# Mutating an antibody against a gammaproteobacterial RNA-binding protein

Target RNA-binding protein: MVIMLFNVPADASVDELRDFLAGHGMSDASDLELVPGDGSQPAATFRLPVSASVAETVAEHLKGKVWREHVLGAQALLMTSH

Starting antibody Fv, numbered sequentially along each chain: VH: QVQLQQSGPGLVKPSQTLSLTCTVAGGSVSSRNVYWSWIRQPAGKGLEWIGRIFYSGSTNYNPSLKSRVTISVDTSKNQFSLRLSSVTAEDTAVYYCARGSRPTTVSPKKMDVWGKGTTVTVSS VL: AIRMTQSPSSLSASVGDRVTITCQASQDLGVDLNWYQQKPGKAPKLLIYVAETLQTGVPSRFSGSGFGTDFTFTISSLQPEDIATYYCQQDNIHSATFGQGTKLEIK

In silico complex, binder last:
């Protein structure tokens, strides 16, 4: 399952994201990707090898967490095959 | 595919240093996506994690043992090792080495490969 | 240090019974919890990782669930070969900690 974080620090690194996720019980997160966009709302994505219901619980757990003074949003994404 | 082959003495005298070695077969001790662990189990008791080491030499140790534990890697021999100093009878146990995976696209964190164990007795 | 408490410490059950073991952590683990099986005289074997995901080759009668501090391990229909001690384990960036174990016997 893929989870998206919103409002991440604009200058965050993949290593900082990995450490943040590990500190919140997602040490098995993979495919970490920073999505800077236009810089106004930087985001990130990561994958967990869990069910959709657990991914939604993880997203709810991460909503409102503070990382480097940024209040995070989070959403579990539906995997789409083309 | 990957196997862990344990070696080291089964008898150690009190106050001496216990030294065990684990040889990695069918894989590399230098893999960036894994860590190498030591675990022990006294007879009839539960598992106690001792510590782990990454290919880079970074370590994490069980706080209750940290002052007596050294874990090291020898990349030239494809080995990692445990040293436990100042042993007492309370250190008598079966000692296991194990591989833990770090998160990757295909390799989630887990201890999925174990050595067969080495019985170590601390006795005069 | 994270404390991991399993319940019960031991149990006896009949073949075909549903068996449930719980694991409680002193700190929020998120999903970073694993379950191991250890048969007498053998090294532990990984059954479940990331709270709920079965390791390859593990029978579907084994399952895990939980999040945060409270985790459950279930055998849906106990088989004779399931006699073992079962351990939960947290694994974070600083340490790994095992629960005290649950001995499972067949009546």
């Amino acid at each position: 399952m893929v989870i998206m974080l919103f409002n991440v620090p604009a200058d965050a690194s993949v290593d900082e994201l990995r450490d943040f996720l590990a500190g919140h019980g997602m040490s098995d997160a993979s495919d970490l990707e920073l999505v800077p966009g236009d810089g106004s709302q930087p985001a990130a994505t990561f994958r967990l090898p869990v069910s959709a219901s657990v991914a939604e619980t993880v997203a709810e757990h991460l909503k409102g967490k503070v990382w480097r003074e940024h209040v995070l949003g989070a959403q579990a994404l539906l995997m789409t095959s083309h | 595919q990957v196997q862990l082959q344990q070696s080291g003495p089964g008898l150690v005298k009190p106050s001496q240093t216990l030294s065990l070695t684990c040889t990695v077969a069918g894989g590399s001790v230098s893999s960036r996506n894994v860590y190498w662990s030591w675990i022990r189990q006294p007879a009839g008791k539960g598992l106690e994690w001792i510590g782990r080491i990454f290919y880079s030499g970074s370590t994490n140790y069980n706080p209750s043992l940290k002052s007596r534990v050294t874990i090291s890697v020898d990349t030239s021999k494809n080995q990692f090792s445990l040293r436990l100093s100042s042993v007492t009878a309370e250190d008598t146990a079966v000692y296991y080495c194990a591989r833990g995976s770090r998160p990757t696209t295909v390799s989630p964190k887990k201890m999925d490969v174990w050595g067969k164990g080495t019985t170590v007795t601390v006795s005069s | 240090a994270i404390r991991m408490t399993q319940s019960p410490s031991s149990l006896s059950a009949s073949v075909g019974d549903r068996v449930t073991i719980t694991c409680q952590a002193s700190q929020d683990l998120g999903v970073d919890l694993n379950w191991y099986q250890q048969k007498p005289g053998k090294a532990p074997k990984l059954l479940i990782y990331v709270a709920e995901t079965l390791q390859t080759g593990v029978p579907s009668r084994f399952s895990g669930s939980g999040f945060g501090t409270d985790f459950t391990f279930t055998i849906s229909s106990l088989q004779p070969e399931d006699i073992a001690t079962y351990y939960c384990q947290q694994d974070n960036i600083h340490s790994a900690t095992f629960g005290q174990g649950t001995k499972l016997e067949i009546k």

Every structure and binding verdict here is computed, and none has been measured.

## What comes of heavy-chain threonine 104 and proline 108 to asparagine, with light-chain aspartate 91 to glutamine?

The calculation disfavors this round and cannot place the antibody confidently. In the parent sequence, heavy-chain Thr104 in CDR-H3 forms a backbone hydrogen bond with target Ser30, while the other mutated residues only graze the target. Replacing proline may loosen the loop.

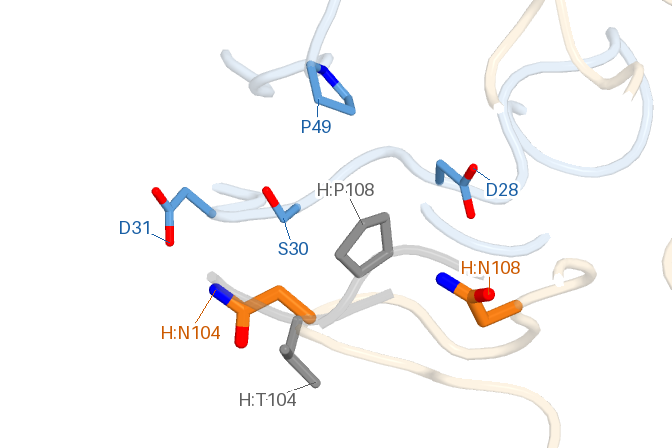
Heavy-chain threonine 104 and proline 108 to asparagine, overlaid on the parent pose near target Asp28, Ser30, Asp31 and Pro49, with old side chains gray, new ones orange and the target blue. Throughout, dashed lines are the polar contacts of just the one model drawn; only those that persist from model to model count as bonds in the text.

## How about light-chain valine 31 to isoleucine and isoleucine 93 to proline?

The pair is disfavored, with no reliable pose. Light-chain Val31 bonds backbone to backbone with target Gly25, which isoleucine could also do. Proline may distort CDR-L3, where Ile93 rests against target Ala22.

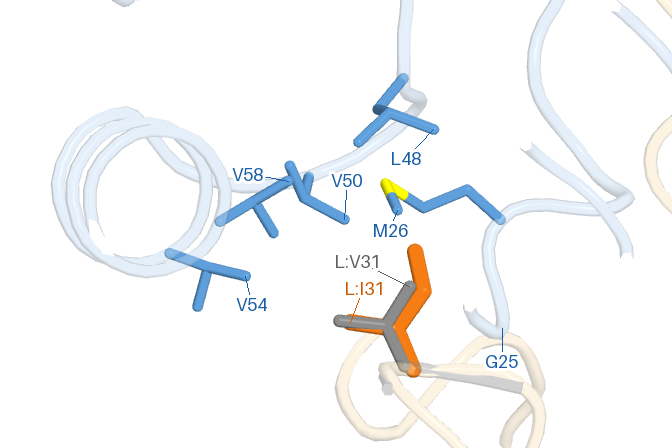
Light-chain valine 31 to isoleucine near target Gly25, Met26 and Leu48.

## What about heavy-chain threonine 104 to serine, with light-chain aspartate 32 to glutamine and threonine 53 to glutamate?

This too is disfavored, and its placement is uncertain. Light-chain Asp32 in CDR-L1 hydrogen-bonds along target Gly25, Met26 and Ser27, while Thr53 bonds to the backbone of target Pro49. Longer side chains may overshoot these partners.

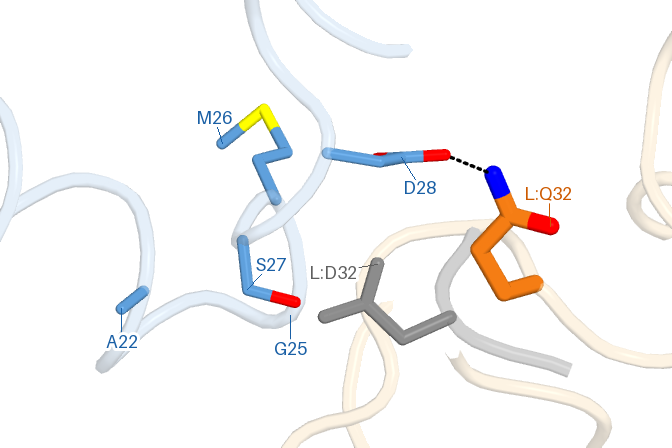
Light-chain aspartate 32 to glutamine beside target Gly25 through Asp28.

## How do heavy-chain proline 108 to leucine, light-chain aspartate 28 to lysine and light-chain valine 50 to alanine fare?

They are disfavored, yielding no dependable complex. The first two sites are peripheral, but light-chain Val50 in CDR-L2 packs against target Asp28 and Val50. Alanine could leave a gap there.

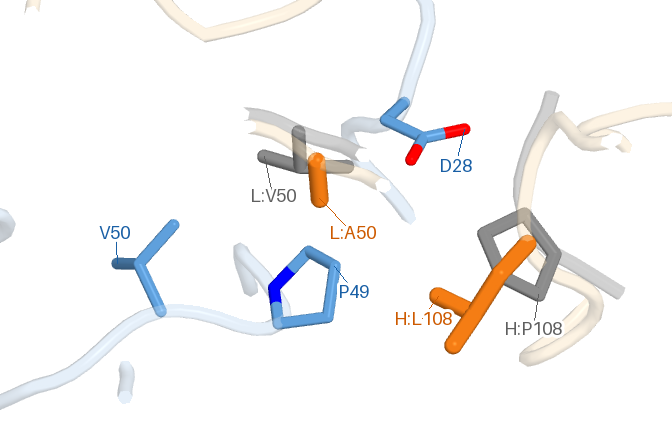
Light-chain valine 50 to alanine and heavy-chain proline 108 to leucine near target Asp28, Pro49 and Val50.

## What follows from heavy-chain proline 108 to glutamine and light-chain glycine 30 to leucine?

The calculation strongly favors the pair, and both mutations enter the parent sequence. Light-chain Gly30 only brushed target His24 and Gly25. Leucine packs against target Gly25, Met26, Val58 and His61, plausibly covering a partly hydrophobic patch beyond glycine's reach.

Heavy-chain Gln108 makes no lasting contact, yet its loop's contacts shift. Pro103 leaves target Ser27 and Asp28, and Arg102 meets target Ser27. Thr104 trades its bond with target Ser30 for one with Asp31, which heavy-chain Val106 also bonds. Either mutation could contribute to the gain.

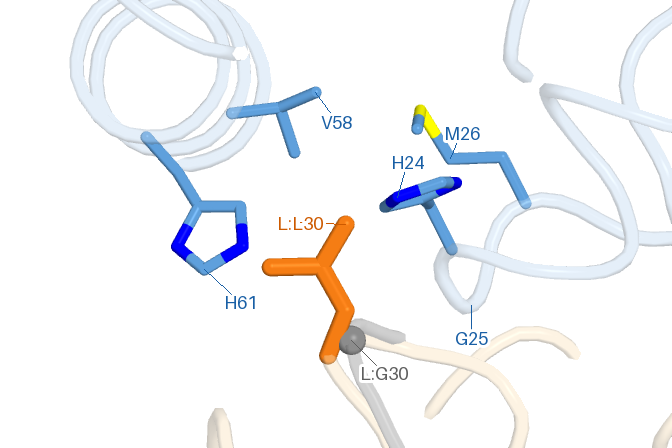
Light-chain glycine 30 to leucine among target His24, Gly25, Met26, Val58 and His61.

## What of heavy-chain threonine 105 to valine, with light-chain tyrosine 49 to alanine and isoleucine 93 to glutamate?

These are strongly disfavored, and no trustworthy pose emerges. Heavy-chain Thr105 and light-chain Tyr49 hardly reach the target, though the tyrosine may support neighboring loops. Glutamate puts charge where a hydrocarbon met target Ala22.

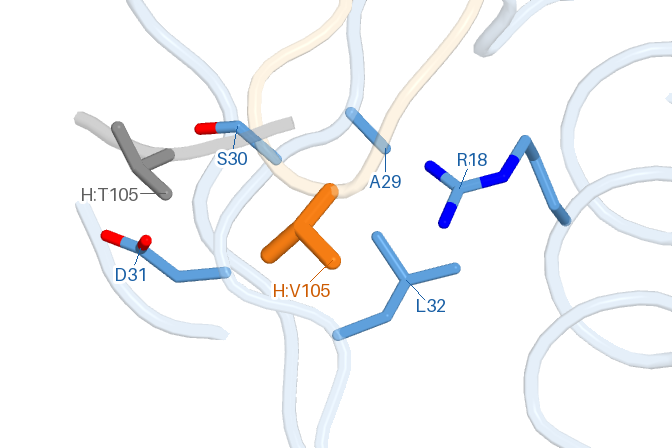
Heavy-chain threonine 105 to valine, overlaid on the parent pose near target Ser30 and Asp31.

## How does heavy-chain lysine 110 to leucine do with light-chain aspartate 32 to asparagine and aspartate 91 to serine?

The set is heavily disfavored and lacks a credible pose. Leucine cannot keep heavy-chain Lys110's salt bridge to target Asp28. Asparagine would remove the like-charge pairing of light-chain Asp32 with that same residue, but any benefit is invisible here.

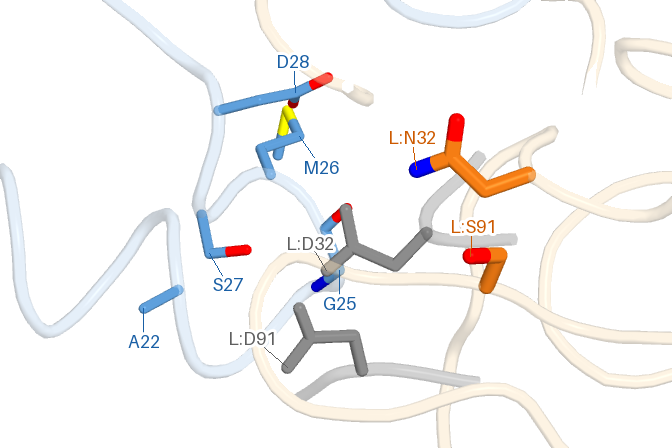
Light-chain aspartate 32 to asparagine and aspartate 91 to serine near target Gly25 through Asp28.

## What happens with heavy-chain threonine 104 to isoleucine and light-chain leucine 29 to tyrosine?

The calculation disfavors them by a wide margin. Heavy-chain Ile104 keeps the backbone bond to target Asp31, and light-chain Tyr29 skims target Gly25 as leucine did. The contacts do not explain the drop.

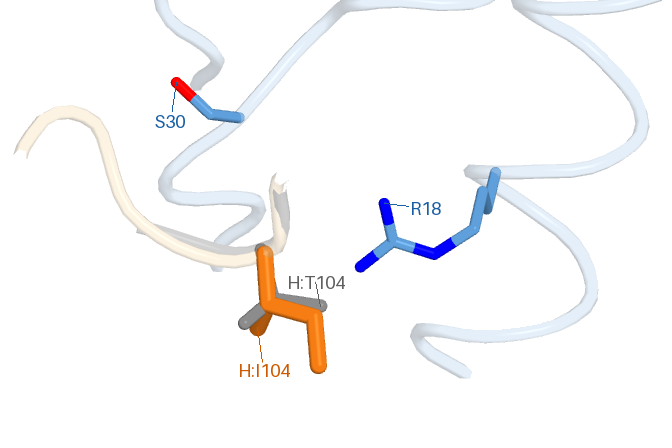
Heavy-chain threonine 104 to isoleucine near target Arg18 and Ser30.

## And heavy-chain arginine 102 to serine with light-chain aspartate 32 to threonine?

This round is strongly disfavored, leaving the pose unresolved. Both original residues contact target Ser27. Serine lacks arginine's reach, and threonine probably cannot reproduce aspartate's hydrogen bonds.

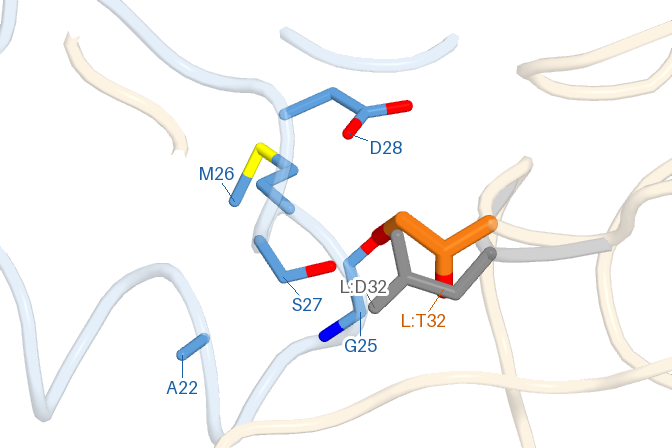
Light-chain aspartate 32 to threonine beside target Gly25, Met26 and Ser27.

## What about heavy-chain arginine 102 to methionine, with light-chain aspartate 28 to serine and aspartate 32 to tyrosine?

Together they are sharply disfavored, without a convincing placement. Methionine keeps much of arginine's length but loses its charge, and tyrosine may crowd the target's Gly25–Ser27 loop. Light-chain Asp28 had only glanced off target His61.

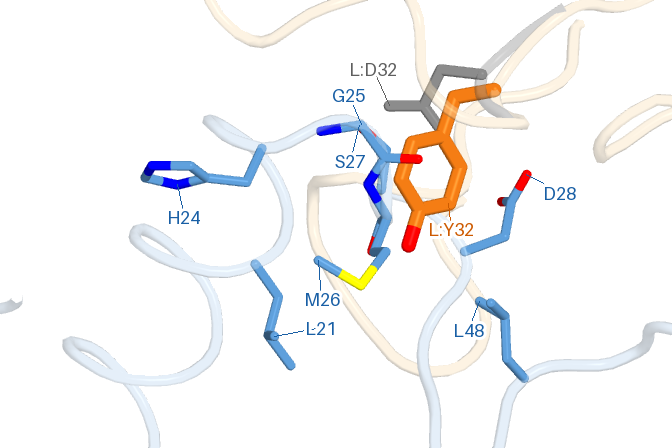
Light-chain aspartate 32 to tyrosine, overlaid on the parent pose near target Gly25 through Asp28.

## How do light-chain aspartate 32 to valine and isoleucine 93 to glycine compare?

Both go unadopted, as the pair is strongly disfavored and cannot be placed reliably. Valine's side chain cannot hydrogen-bond to target Ser27, and glycine has none to lay against target Ala22.

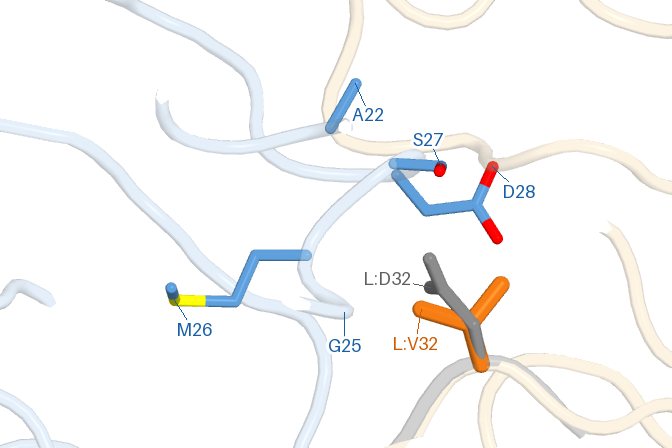
Light-chain aspartate 32 to valine, overlaid on the parent pose near target Gly25, Met26 and Ser27.

## What comes of heavy-chain serine 101 to tyrosine, with light-chain threonine 53 to leucine and aspartate 91 to asparagine?

The calculation heavily disfavors them and settles on no clear pose. Leucine lacks the hydroxyl that likely links light-chain Thr53 to target Pro49. Tyrosine adds bulk where heavy-chain Ser101 just brushed target Asp28.

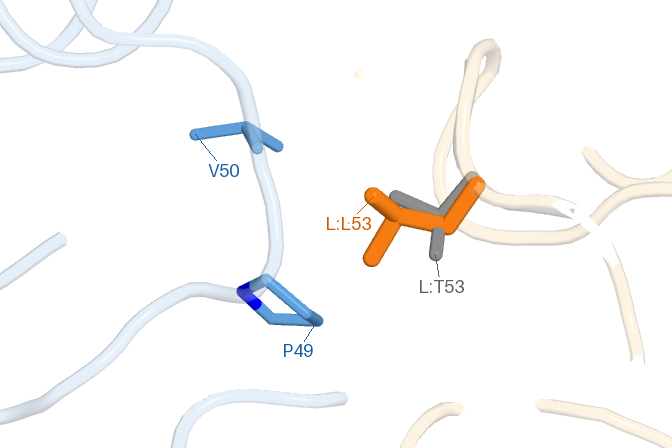
Light-chain threonine 53 to leucine, overlaid on the parent pose near target Pro49 and Val50.

## What if heavy-chain serine 101 and valine 106 both go to glycine?

The result is disfavored. Heavy-chain Val106 packed against target Asp31 and Arg47, whereas glycine merely grazes target Ser30, and Gly101 has no steady contact. Heavy-chain Arg102 and Thr104 also lose their hold on target Ser27 and Asp31, respectively, suggesting a slacker CDR-H3.

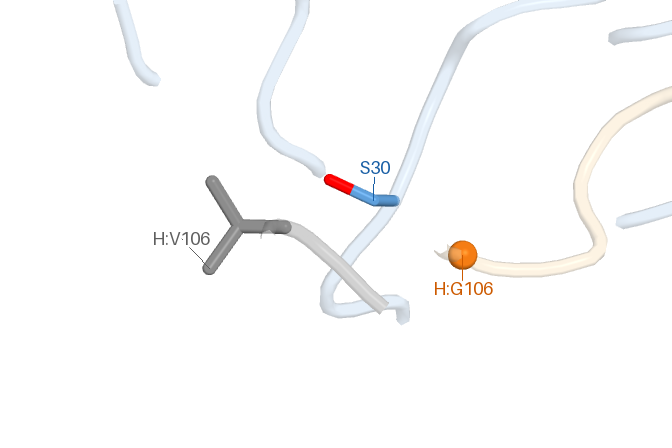
Heavy-chain valine 106 to glycine near target Ser30, with the parent overlaid on the new pose.

## How about light-chain valine 50 to aspartate and isoleucine 93 to tyrosine?

This pairing is strongly disfavored, its pose in doubt. Light-chain Val50 nestled against target Asp28, Pro49 and Val50, so aspartate would bring negative charge beside an acid and nonpolar groups. Tyrosine may be too large beside target Ala22.

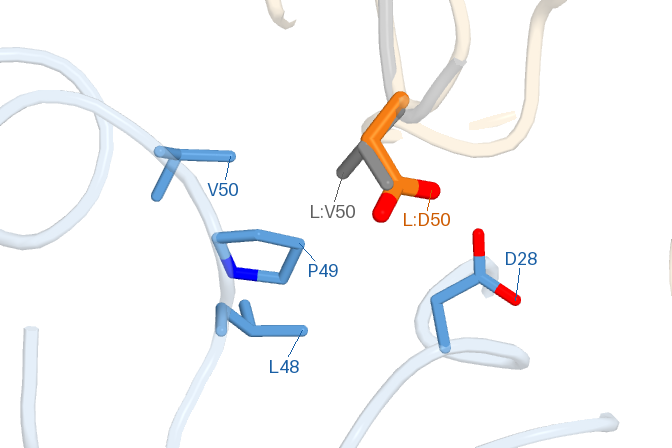
Light-chain valine 50 to aspartate near target Asp28, Pro49 and Val50.

## What follows from heavy-chain threonine 105 to tyrosine and light-chain leucine 30 to threonine?

The calculation disfavors these markedly and finds no firm placement. Shorter, more polar threonine probably cannot cover target Met26, Val58 and His61 as leucine does. Tyrosine's bulk near target Ser30 and Asp31 may also matter.

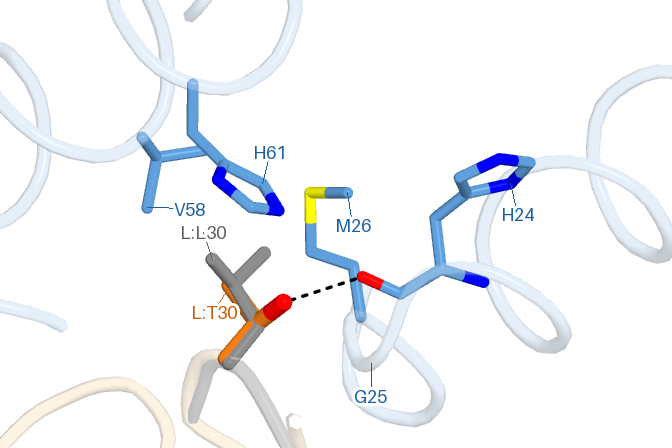
Light-chain leucine 30 to threonine near target Met26, Val58 and His61.

## What of heavy-chain threonine 104 to serine, valine 106 to glycine and lysine 110 to glycine?

They are strongly disfavored, with no dependable pose. The glycines remove side chains that packed against target Arg47 and paired with target Asp28, and they may make CDR-H3 too flexible.

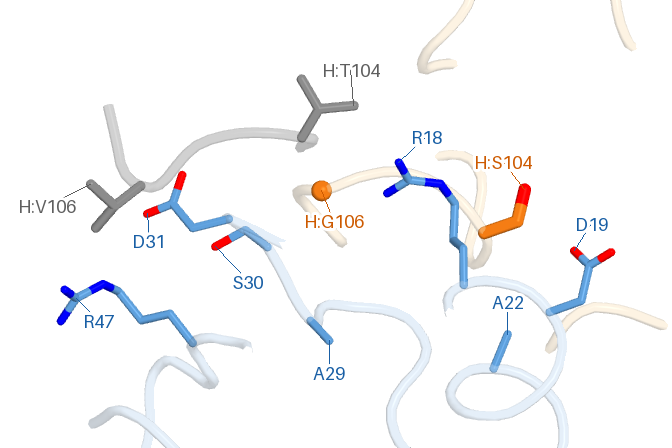
Heavy-chain valine 106 to glycine and threonine 104 to serine, overlaid on the parent pose near target Ser30, Asp31 and Arg47.

## How do light-chain aspartate 32 to glutamate and glutamate 52 to tyrosine fare?

The pair is heavily disfavored, and its placement is unclear. Glutamate preserves aspartate's charge but may be too long for the target loop. Tyrosine gives up the carboxylate that likely lets light-chain Glu52 bond to both backbone and side chain of target Ser51.

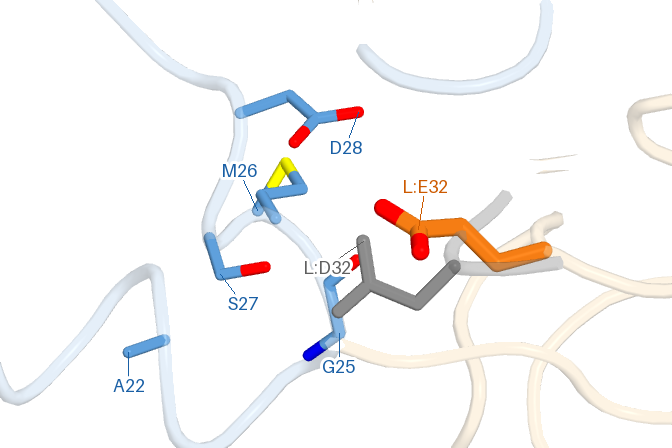
Light-chain aspartate 32 to glutamate beside target Gly25 through Asp28.

## What if heavy-chain valine 106, light-chain leucine 29 and light-chain valine 31 all go to isoleucine?

The calculation favors this round, and all three mutations are kept. Heavy-chain Ile106 retains the bond to target Asp31, adds one to Ser30, and packs along target Arg47, Leu48 and Pro49. Light-chain Ile31 keeps its bond to target Gly25 and now touches Leu48, while Ile29 stays peripheral. Light-chain Val50 loses its packing with target Pro49.

Slightly larger hydrophobic groups appear to fill space around target Leu48, though no mutation is isolated. Light-chain Ile31's success in this company hints that Pro93 was the liability in round two.

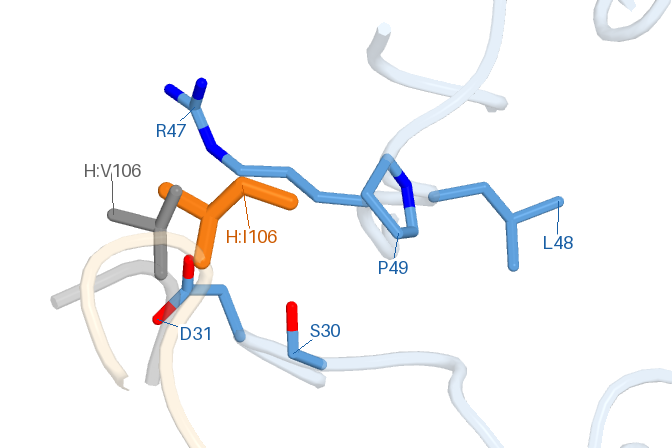
Heavy-chain valine 106 to isoleucine against target Ser30, Asp31, Arg47, Leu48 and Pro49.

## The resulting design

The best design carries heavy-chain Ile106 and Gln108 with light-chain Ile29, Leu30 and Ile31. It is strongly favored over the start, with a moderately confident predicted interface.

Final sequence: VH: QVQLQQSGPGLVKPSQTLSLTCTVAGGSVSSRNVYWSWIRQPAGKGLEWIGRIFYSGSTNYNPSLKSRVTISVDTSKNQFSLRLSSVTAEDTAVYYCARGSRPTTISQKKMDVWGKGTTVTVSS VL: AIRMTQSPSSLSASVGDRVTITCQASQDILIDLNWYQQKPGKAPKLLIYVAETLQTGVPSRFSGSGFGTDFTFTISSLQPEDIATYYCQQDNIHSATFGQGTKLEIK

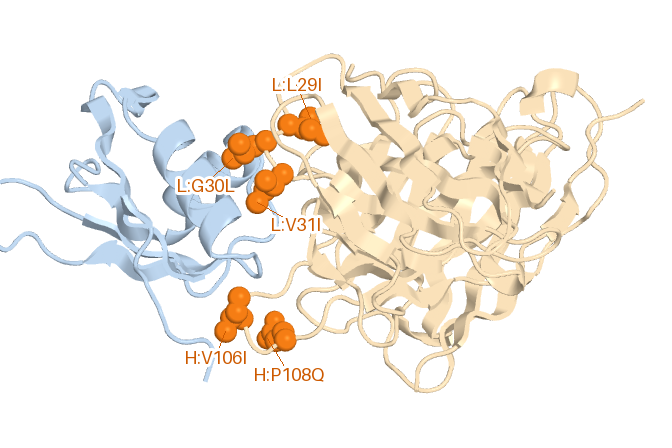
The final complex, target pale blue and antibody pale orange, with mutated side chains as orange spheres.

## What this target wants

The predictions favor medium-sized hydrophobic side chains at light-chain 30, against target Met26, Val58 and His61, and at heavy-chain 106 and light-chain 31, around target Leu48. Light-chain Val50, Phe67 and Ile93 supply further packing.

They also favor keeping the polar anchors: light-chain Asp32 on target Gly25–Ser27, light-chain Glu52 and Thr53 on target Ser51 and Pro49, and heavy-chain Thr104 on the backbone of target Asp31. Target Asp28 suits positive partners, forming salt bridges with heavy-chain Arg102 and Lys110 in the final model.

The predictions argue against replacing light-chain Asp32 or Ile93, shrinking or charging hydrophobic contacts, and adding glycines to CDR-H3. Since every round combines mutations, each single-position lesson remains an inference.